# A nanobody against a gamma-glutamylcyclotransferase AIG2-like protein

Our target is a gamma-glutamylcyclotransferase AIG2-like domain-containing protein from Methylophilus, possibly just one domain of it.

Target sequence: MSDLLFVYGTLRKGNHNAMARYLAENAEFITEGWFQGRMFHITYYPGVITSESDSDRVYGEIYRLHDPVTMLNVLDDYEECAQQHIQPAEYKRSYVSINAINGKRYDTVWIYLYQWSVEDKAQIKSGDFMQQRPLN

Starting nanobody, numbered sequentially like the target: EVQLLESGGGLVQPGGSLRLSCAASGRTISIFIMAWFRQAPGKERELVSEIFRNGTTYYADSVKGRFTISRDNSKNTLYLQMNSLKPEDTAVYYCNAEGSIRYGDPDYWGQGTLVTVSS

Computed backbone of the complex, before any changes:
């Protein structure tokens, strides 16, 4: 099991919700990076999907989880994609490869990918959720 | 709507113990991330402890090993057991229920209960 997690939305640095605090206090920030994907406004939070276009980038942060089993169980419940939640869940936890800003590639990094239709959702063309709203 | 009411604060000597309660009404606390915050005079409010919906707990380093967060869903009540109290634990303690980002809910806060640890 990988101990690396990529976050692109409400869990990034500068957010003040309980899960962002939990991540900040129980994980080591590694680097900023991006993956080949598209980001959408869902409601108050974003969702991302993979893309075949090499010009499509989703920006975020890689963390090393100090206790990945415990932390991913908490995160799955928070993202409402654990077994007790409605299926198919809004998000699915998957592996992706991340390109760090320093050029290093990280393979086998956890991410929460959006599973529902994005047909009626506005794309965040920058791929960077933190540029789209003030930090809170 | 959720209403939170803290109780159990008071004056205690260093090394003593107190148990705080936060009685919730309106909605069950089992659906929230529940937390205790505290604010000492002249300082910013800080996180003390939290309990996630799946029961996983977190503690600030300053209280780890001395404080225990718990909840009783049948009484809709959150607890904070505080042992080996120190003067630096003196603060107003607040109960918090974190609103859902998914549904746009606000955070809910209690009025606070004062804890004074006096040498």

Every structure here is predicted, and every statement about binding is inferred from those predictions, never measured.

## 1. R53G

We begin in the binder's CDR2, where Arg53 forms a salt bridge with the target's helical Asp77 and hydrogen-bonds to its backbone. With glycine there, predicted affinity decreases, so the starting design remains our reference. Gly53 only grazes Asp77, and new contacts elsewhere apparently cannot replace the charge pair.

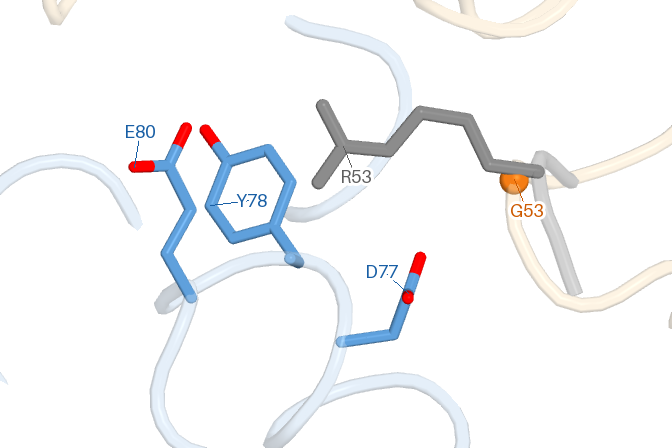
R53G near target Asp77, Tyr78 and Glu80, with the old side chain gray, the new orange and target residues blue. Only one of the repeated predictions is pictured each time, with dashes for its possible hydrogen bonds; some don't hold up in repeat predictions, and the text doesn't count them.

## 2. I33N + Y58S

Ile33, in CDR1, rests against the target's Ala18 and Tyr78, while Tyr58, in CDR2, leans on and hydrogen-bonds to its Glu25. This mutant is far inferior by the score and has no reliable pose. A polar asparagine may suit that hydrophobic patch poorly, but we cannot separate the edits.

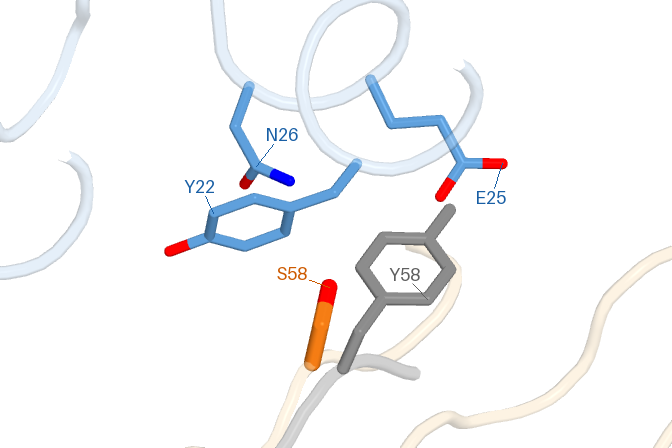
Y58S beside target Tyr22, Glu25 and Asn26.

## 3. F52I + E98K

Phe52, in CDR2, lies against Met19, Tyr22 and Val74, bridging two target helices. Glu98, in CDR3, touches the target's Asn17 and Ala18, hydrogen-bonding to the latter's backbone. Predicted affinity decreases sharply, and the binder cannot be placed with confidence. Losing the ring or reversing the charge could each be responsible.

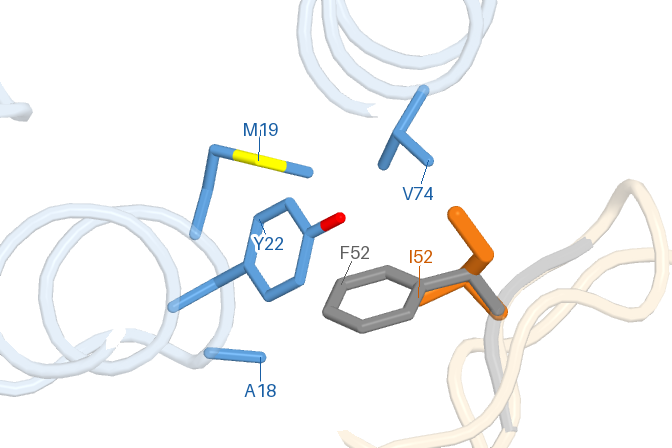
F52I, laid onto the reference pose, with target Ala18, Met19, Tyr22 and Val74.

## 4. F52L + Y58F

Here leucine replaces the bridging Phe52, and Tyr58, hydrogen-bonded to target Glu25, loses its hydroxyl. The mutant is inferior by the score. Leu52 keeps the target's Met19 and Tyr22 but loses Val74, while Phe58 touches Glu25 without the bond. Either loss could matter.

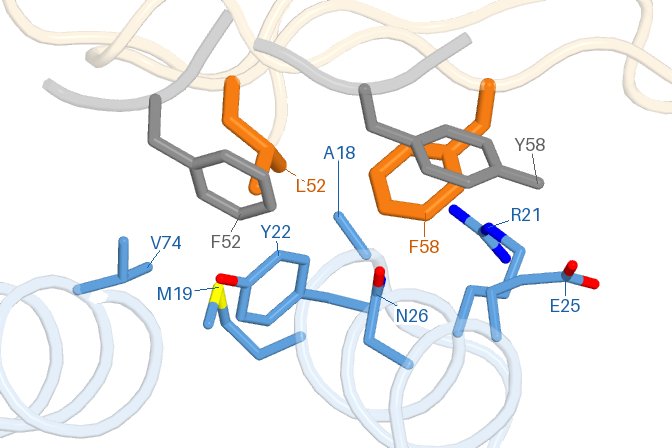
F52L + Y58F among target Met19, Tyr22, Glu25 and Val74.

## 5. E50V + F52G

Glu50, in CDR2, forms a salt bridge with the target's Arg21, close to where Phe52 covers Met19, Tyr22 and Val74. We see a large decrease in predicted affinity, with no trustworthy pose. Removing a charge partner and a big hydrophobic side chain together probably leaves too little to hold these helices.

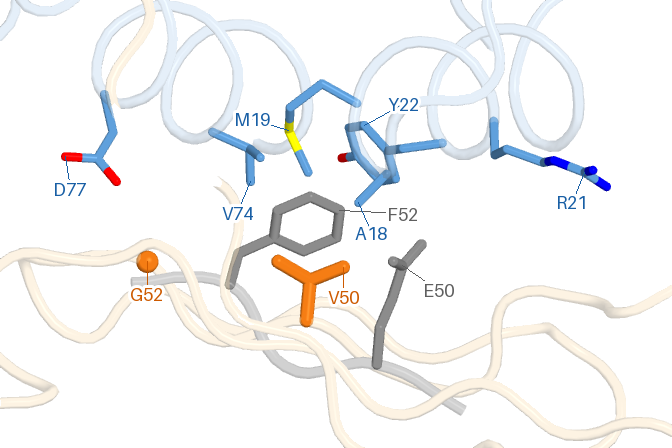
E50V + F52G facing target Met19, Arg21, Tyr22 and Val74.

## 6. R53Y + I101L

Arg53 pairs with target Asp77, and Ile101, in CDR3, sits against the target's loop residues Thr10, Tyr44 and Tyr45. By the score, this mutant is much inferior, and its placement is uncertain. Tyrosine cannot make the salt bridge, which fits mutant 1, though leucine's different branching may contribute.

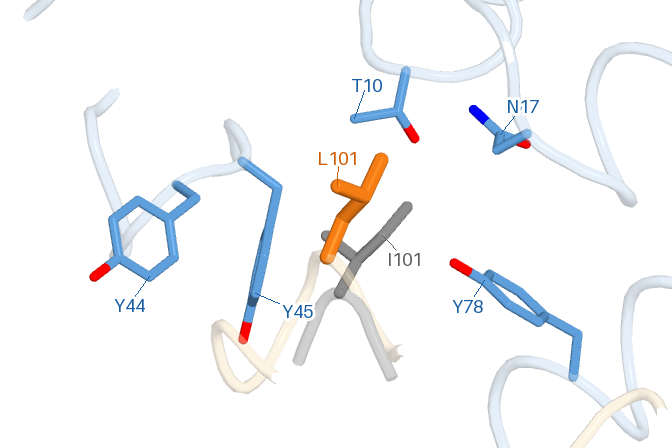
I101L near target Thr10, Tyr44 and Tyr45.

## 7. F52L

Now take the leucine edit alone, replacing the ring that meets target Met19, Tyr22 and Val74. Predicted affinity decreases. Leu52 again misses Val74, as does the binder's Thr56, and Ile33 loses the target's Tyr78. Hydrophobicity alone seems insufficient: leucine apparently cannot span both helices.

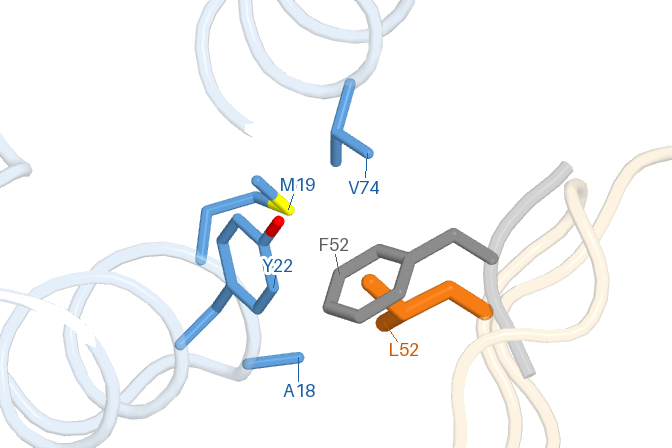
F52L with target Ala18, Met19, Tyr22 and Val74.

## 8. F52W + Y58H

These edits keep rings at both positions, where Phe52 joins the target helices and Tyr58 bonds to target Glu25. The result is far inferior by the score, with no dependable binding pose. Tryptophan may be too bulky, but histidine's share is unknown.

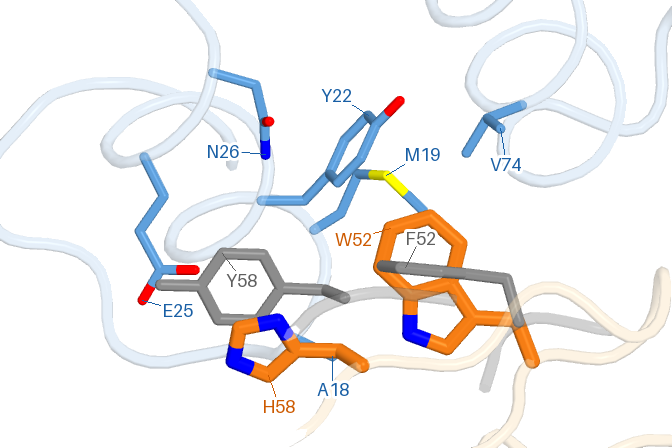
F52W + Y58H near target Met19, Tyr22, Glu25 and Val74.

## 9. Y58N

Tyr58, with its packing and hydrogen bond to target Glu25, becomes a smaller amide. Predicted affinity increases, and this mutant becomes the reference. Asn58 touches the target's Tyr22 and hydrogen-bonds to Asn26. Meanwhile, the binder's Phe52 gains Ala18, Thr56 gains Tyr22, and framework Leu47 reaches Arg21. The shorter side chain may let the binder settle closer while keeping a polar partner.

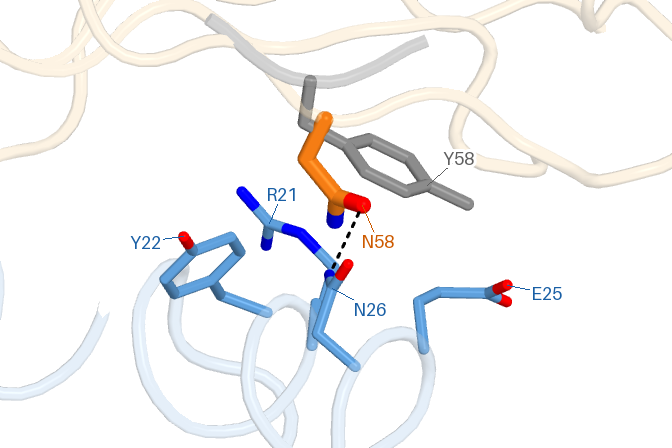
Y58N beside target Tyr22, Glu25 and Asn26.

## 10. R102E

In our new reference, CDR3's Arg102 forms salt bridges with the target's Glu79, Glu80 and Glu90, bonds to the Glu79 backbone, and touches Tyr45 and Tyr91. Reversing its charge is inferior by the score. Glu102 contacts only target Ala82, and the binder's Tyr103 loses a hydrogen bond to Glu80. The acidic cluster probably repels the new carboxylate.

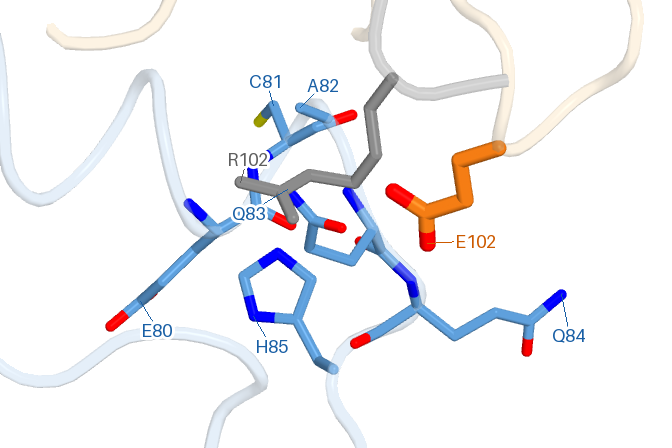
R102E, with the reference binder laid onto the new pose, near target Glu80, Cys81 and Ala82.

## 11. F52I

Phe52 currently touches the target's Ala18, Met19, Tyr22 and Val74. With isoleucine as the only edit, predicted affinity decreases steeply. Of those partners, Ile52 retains just Tyr22, and the binder's Ile33 and Thr56 lose Tyr78 and Val74, respectively. A side chain branching so near the backbone seems to fill this space poorly, which may also explain mutant 3.

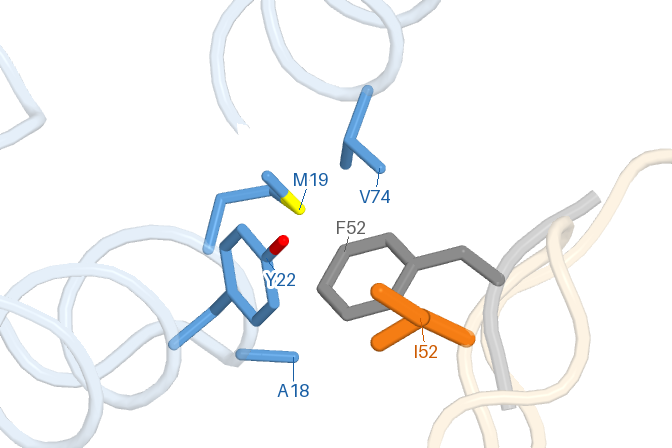
F52I among target Ala18, Met19, Tyr22 and Val74.

## 12. T56V + R102K

Thr56, in CDR2, rests on target Tyr22 and Val74, while Arg102 engages the three target glutamates. Predicted affinity is essentially unchanged, and we keep the reference. Val56 holds both partners and adds Thr70. Lys102 keeps the Glu90 salt bridge and the Glu79 backbone bond, and gains a backbone bond to Thr43. Positive charge may suffice here, although the edits could offset each other.

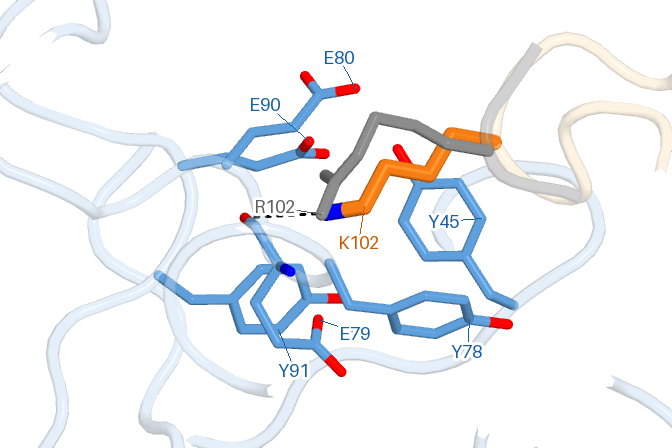
R102K near target Tyr45, Glu79, Glu80 and Glu90.

## 13. E50G + R102Y

Glu50 touches target Ala18 and pairs with Arg21, and Arg102 pairs with the acidic cluster. The score puts this mutant far below the reference, and no convincing pose emerges. Neither replacement is charged, so the likely cost is losing salt bridges at two separate sites.

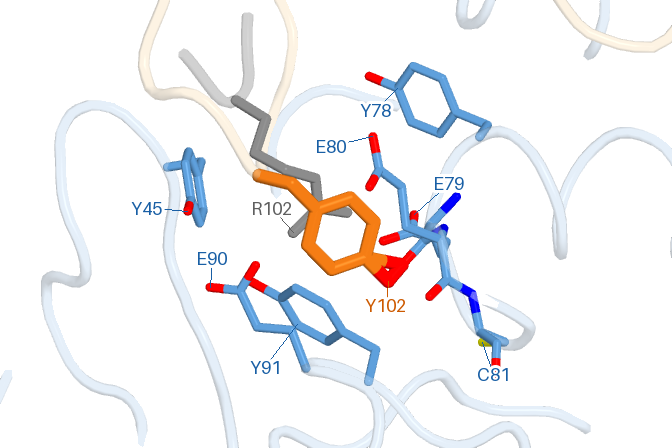
R102Y facing target Tyr45, Glu79, Glu80 and Glu90.

## 14. I33V + I101S

Both isoleucines shrink: Ile33, on target Ala18 and Tyr78, and Ile101, now on Thr10 and Asn17. The mutant is superior by the score, and we carry both edits forward. Val33 keeps its partners, while Ser101 merely brushes Tyr45. The target's Tyr78 gains contact with Phe52 and a hydrogen bond from Glu98, and framework Phe37 reaches Arg21. Valine may make room for this closer fit, but neither edit is tested alone.

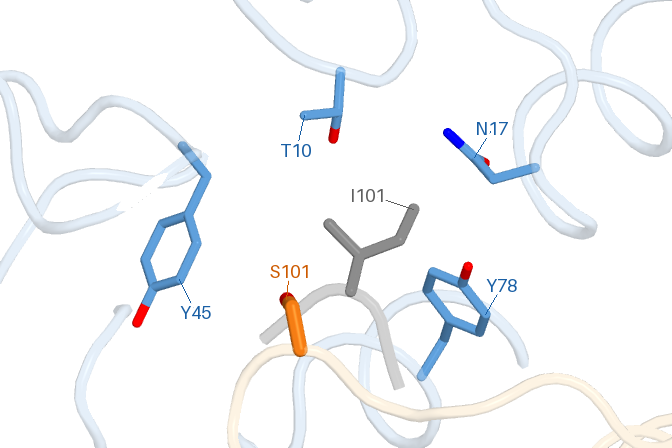
I101S near target Thr10, Asn17, Tyr45 and Tyr78.

## 15. F52Y + S100A

Phe52 now meets target Ala18, Met19, Tyr22, Val74 and Tyr78, whereas Ser100, in CDR3, hardly reaches Glu80. Predicted affinity decreases greatly, and the pose becomes unreliable. Burying a hydroxyl in that hydrophobic site is a plausible cause, though alanine could also alter the loop.

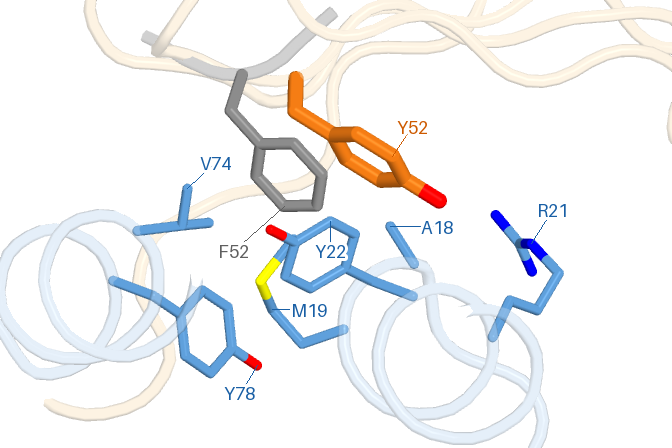
F52Y among target Ala18, Met19, Tyr22, Val74 and Tyr78.

## 16. N54I + S101I

Asn54, in CDR2, only skims the target's Asn73, Val74 and Asp77, and Ser101 skims Tyr45. With isoleucine at both, predicted affinity increases, giving us a new reference. Ile54 packs against all three helix residues, the restored Ile101 meets Asn17, and Arg102 gains Tyr45 and a backbone bond to Thr43. Larger nonpolar side chains probably fill loose edges, and we cannot divide the credit.

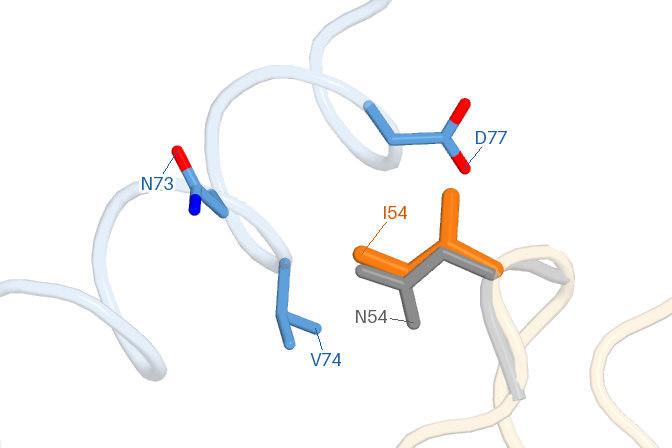
N54I against target Asn73, Val74 and Asp77.

## What this target wants

Mutant 16 is our best design overall, far superior to the start by the score and with a confidently predicted interface. Its net edits are I33V + N54I + Y58N.

Final sequence: EVQLLESGGGLVQPGGSLRLSCAASGRTISIFVMAWFRQAPGKERELVSEIFRIGTTNYADSVKGRFTISRDNSKNTLYLQMNSLKPEDTAVYYCNAEGSIRYGDPDYWGQGTLVTVSS

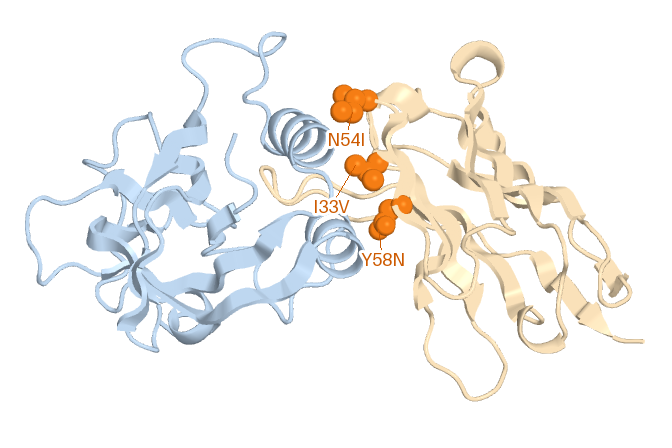
The final complex, with the target pale blue, the binder pale orange and side chains that differ from the start as orange spheres.

So, what do the predictions favor? At the center, they favor Phe52 spanning the target's two helices. Leucine and isoleucine each lower predicted affinity, and glycine, tryptophan and tyrosine appear only in double mutants that lose a reliable pose.

Around that ring, they favor close packing: a compact hydrophobe at binder position 33 against target Ala18 and Tyr78, threonine or valine at 56, and isoleucine at 54 and 101, though the evidence for these comes from paired edits. At 58, they prefer asparagine, bonding to target Asn26, over tyrosine.

They also favor matched charges: binder Glu50 opposite Arg21, Arg53 opposite Asp77, and arginine or perhaps lysine at 102 facing the glutamate cluster, with Glu98 hydrogen-bonding to Ala18 and Tyr78. They advise against removing or reversing those charges, and above all against reshaping Phe52.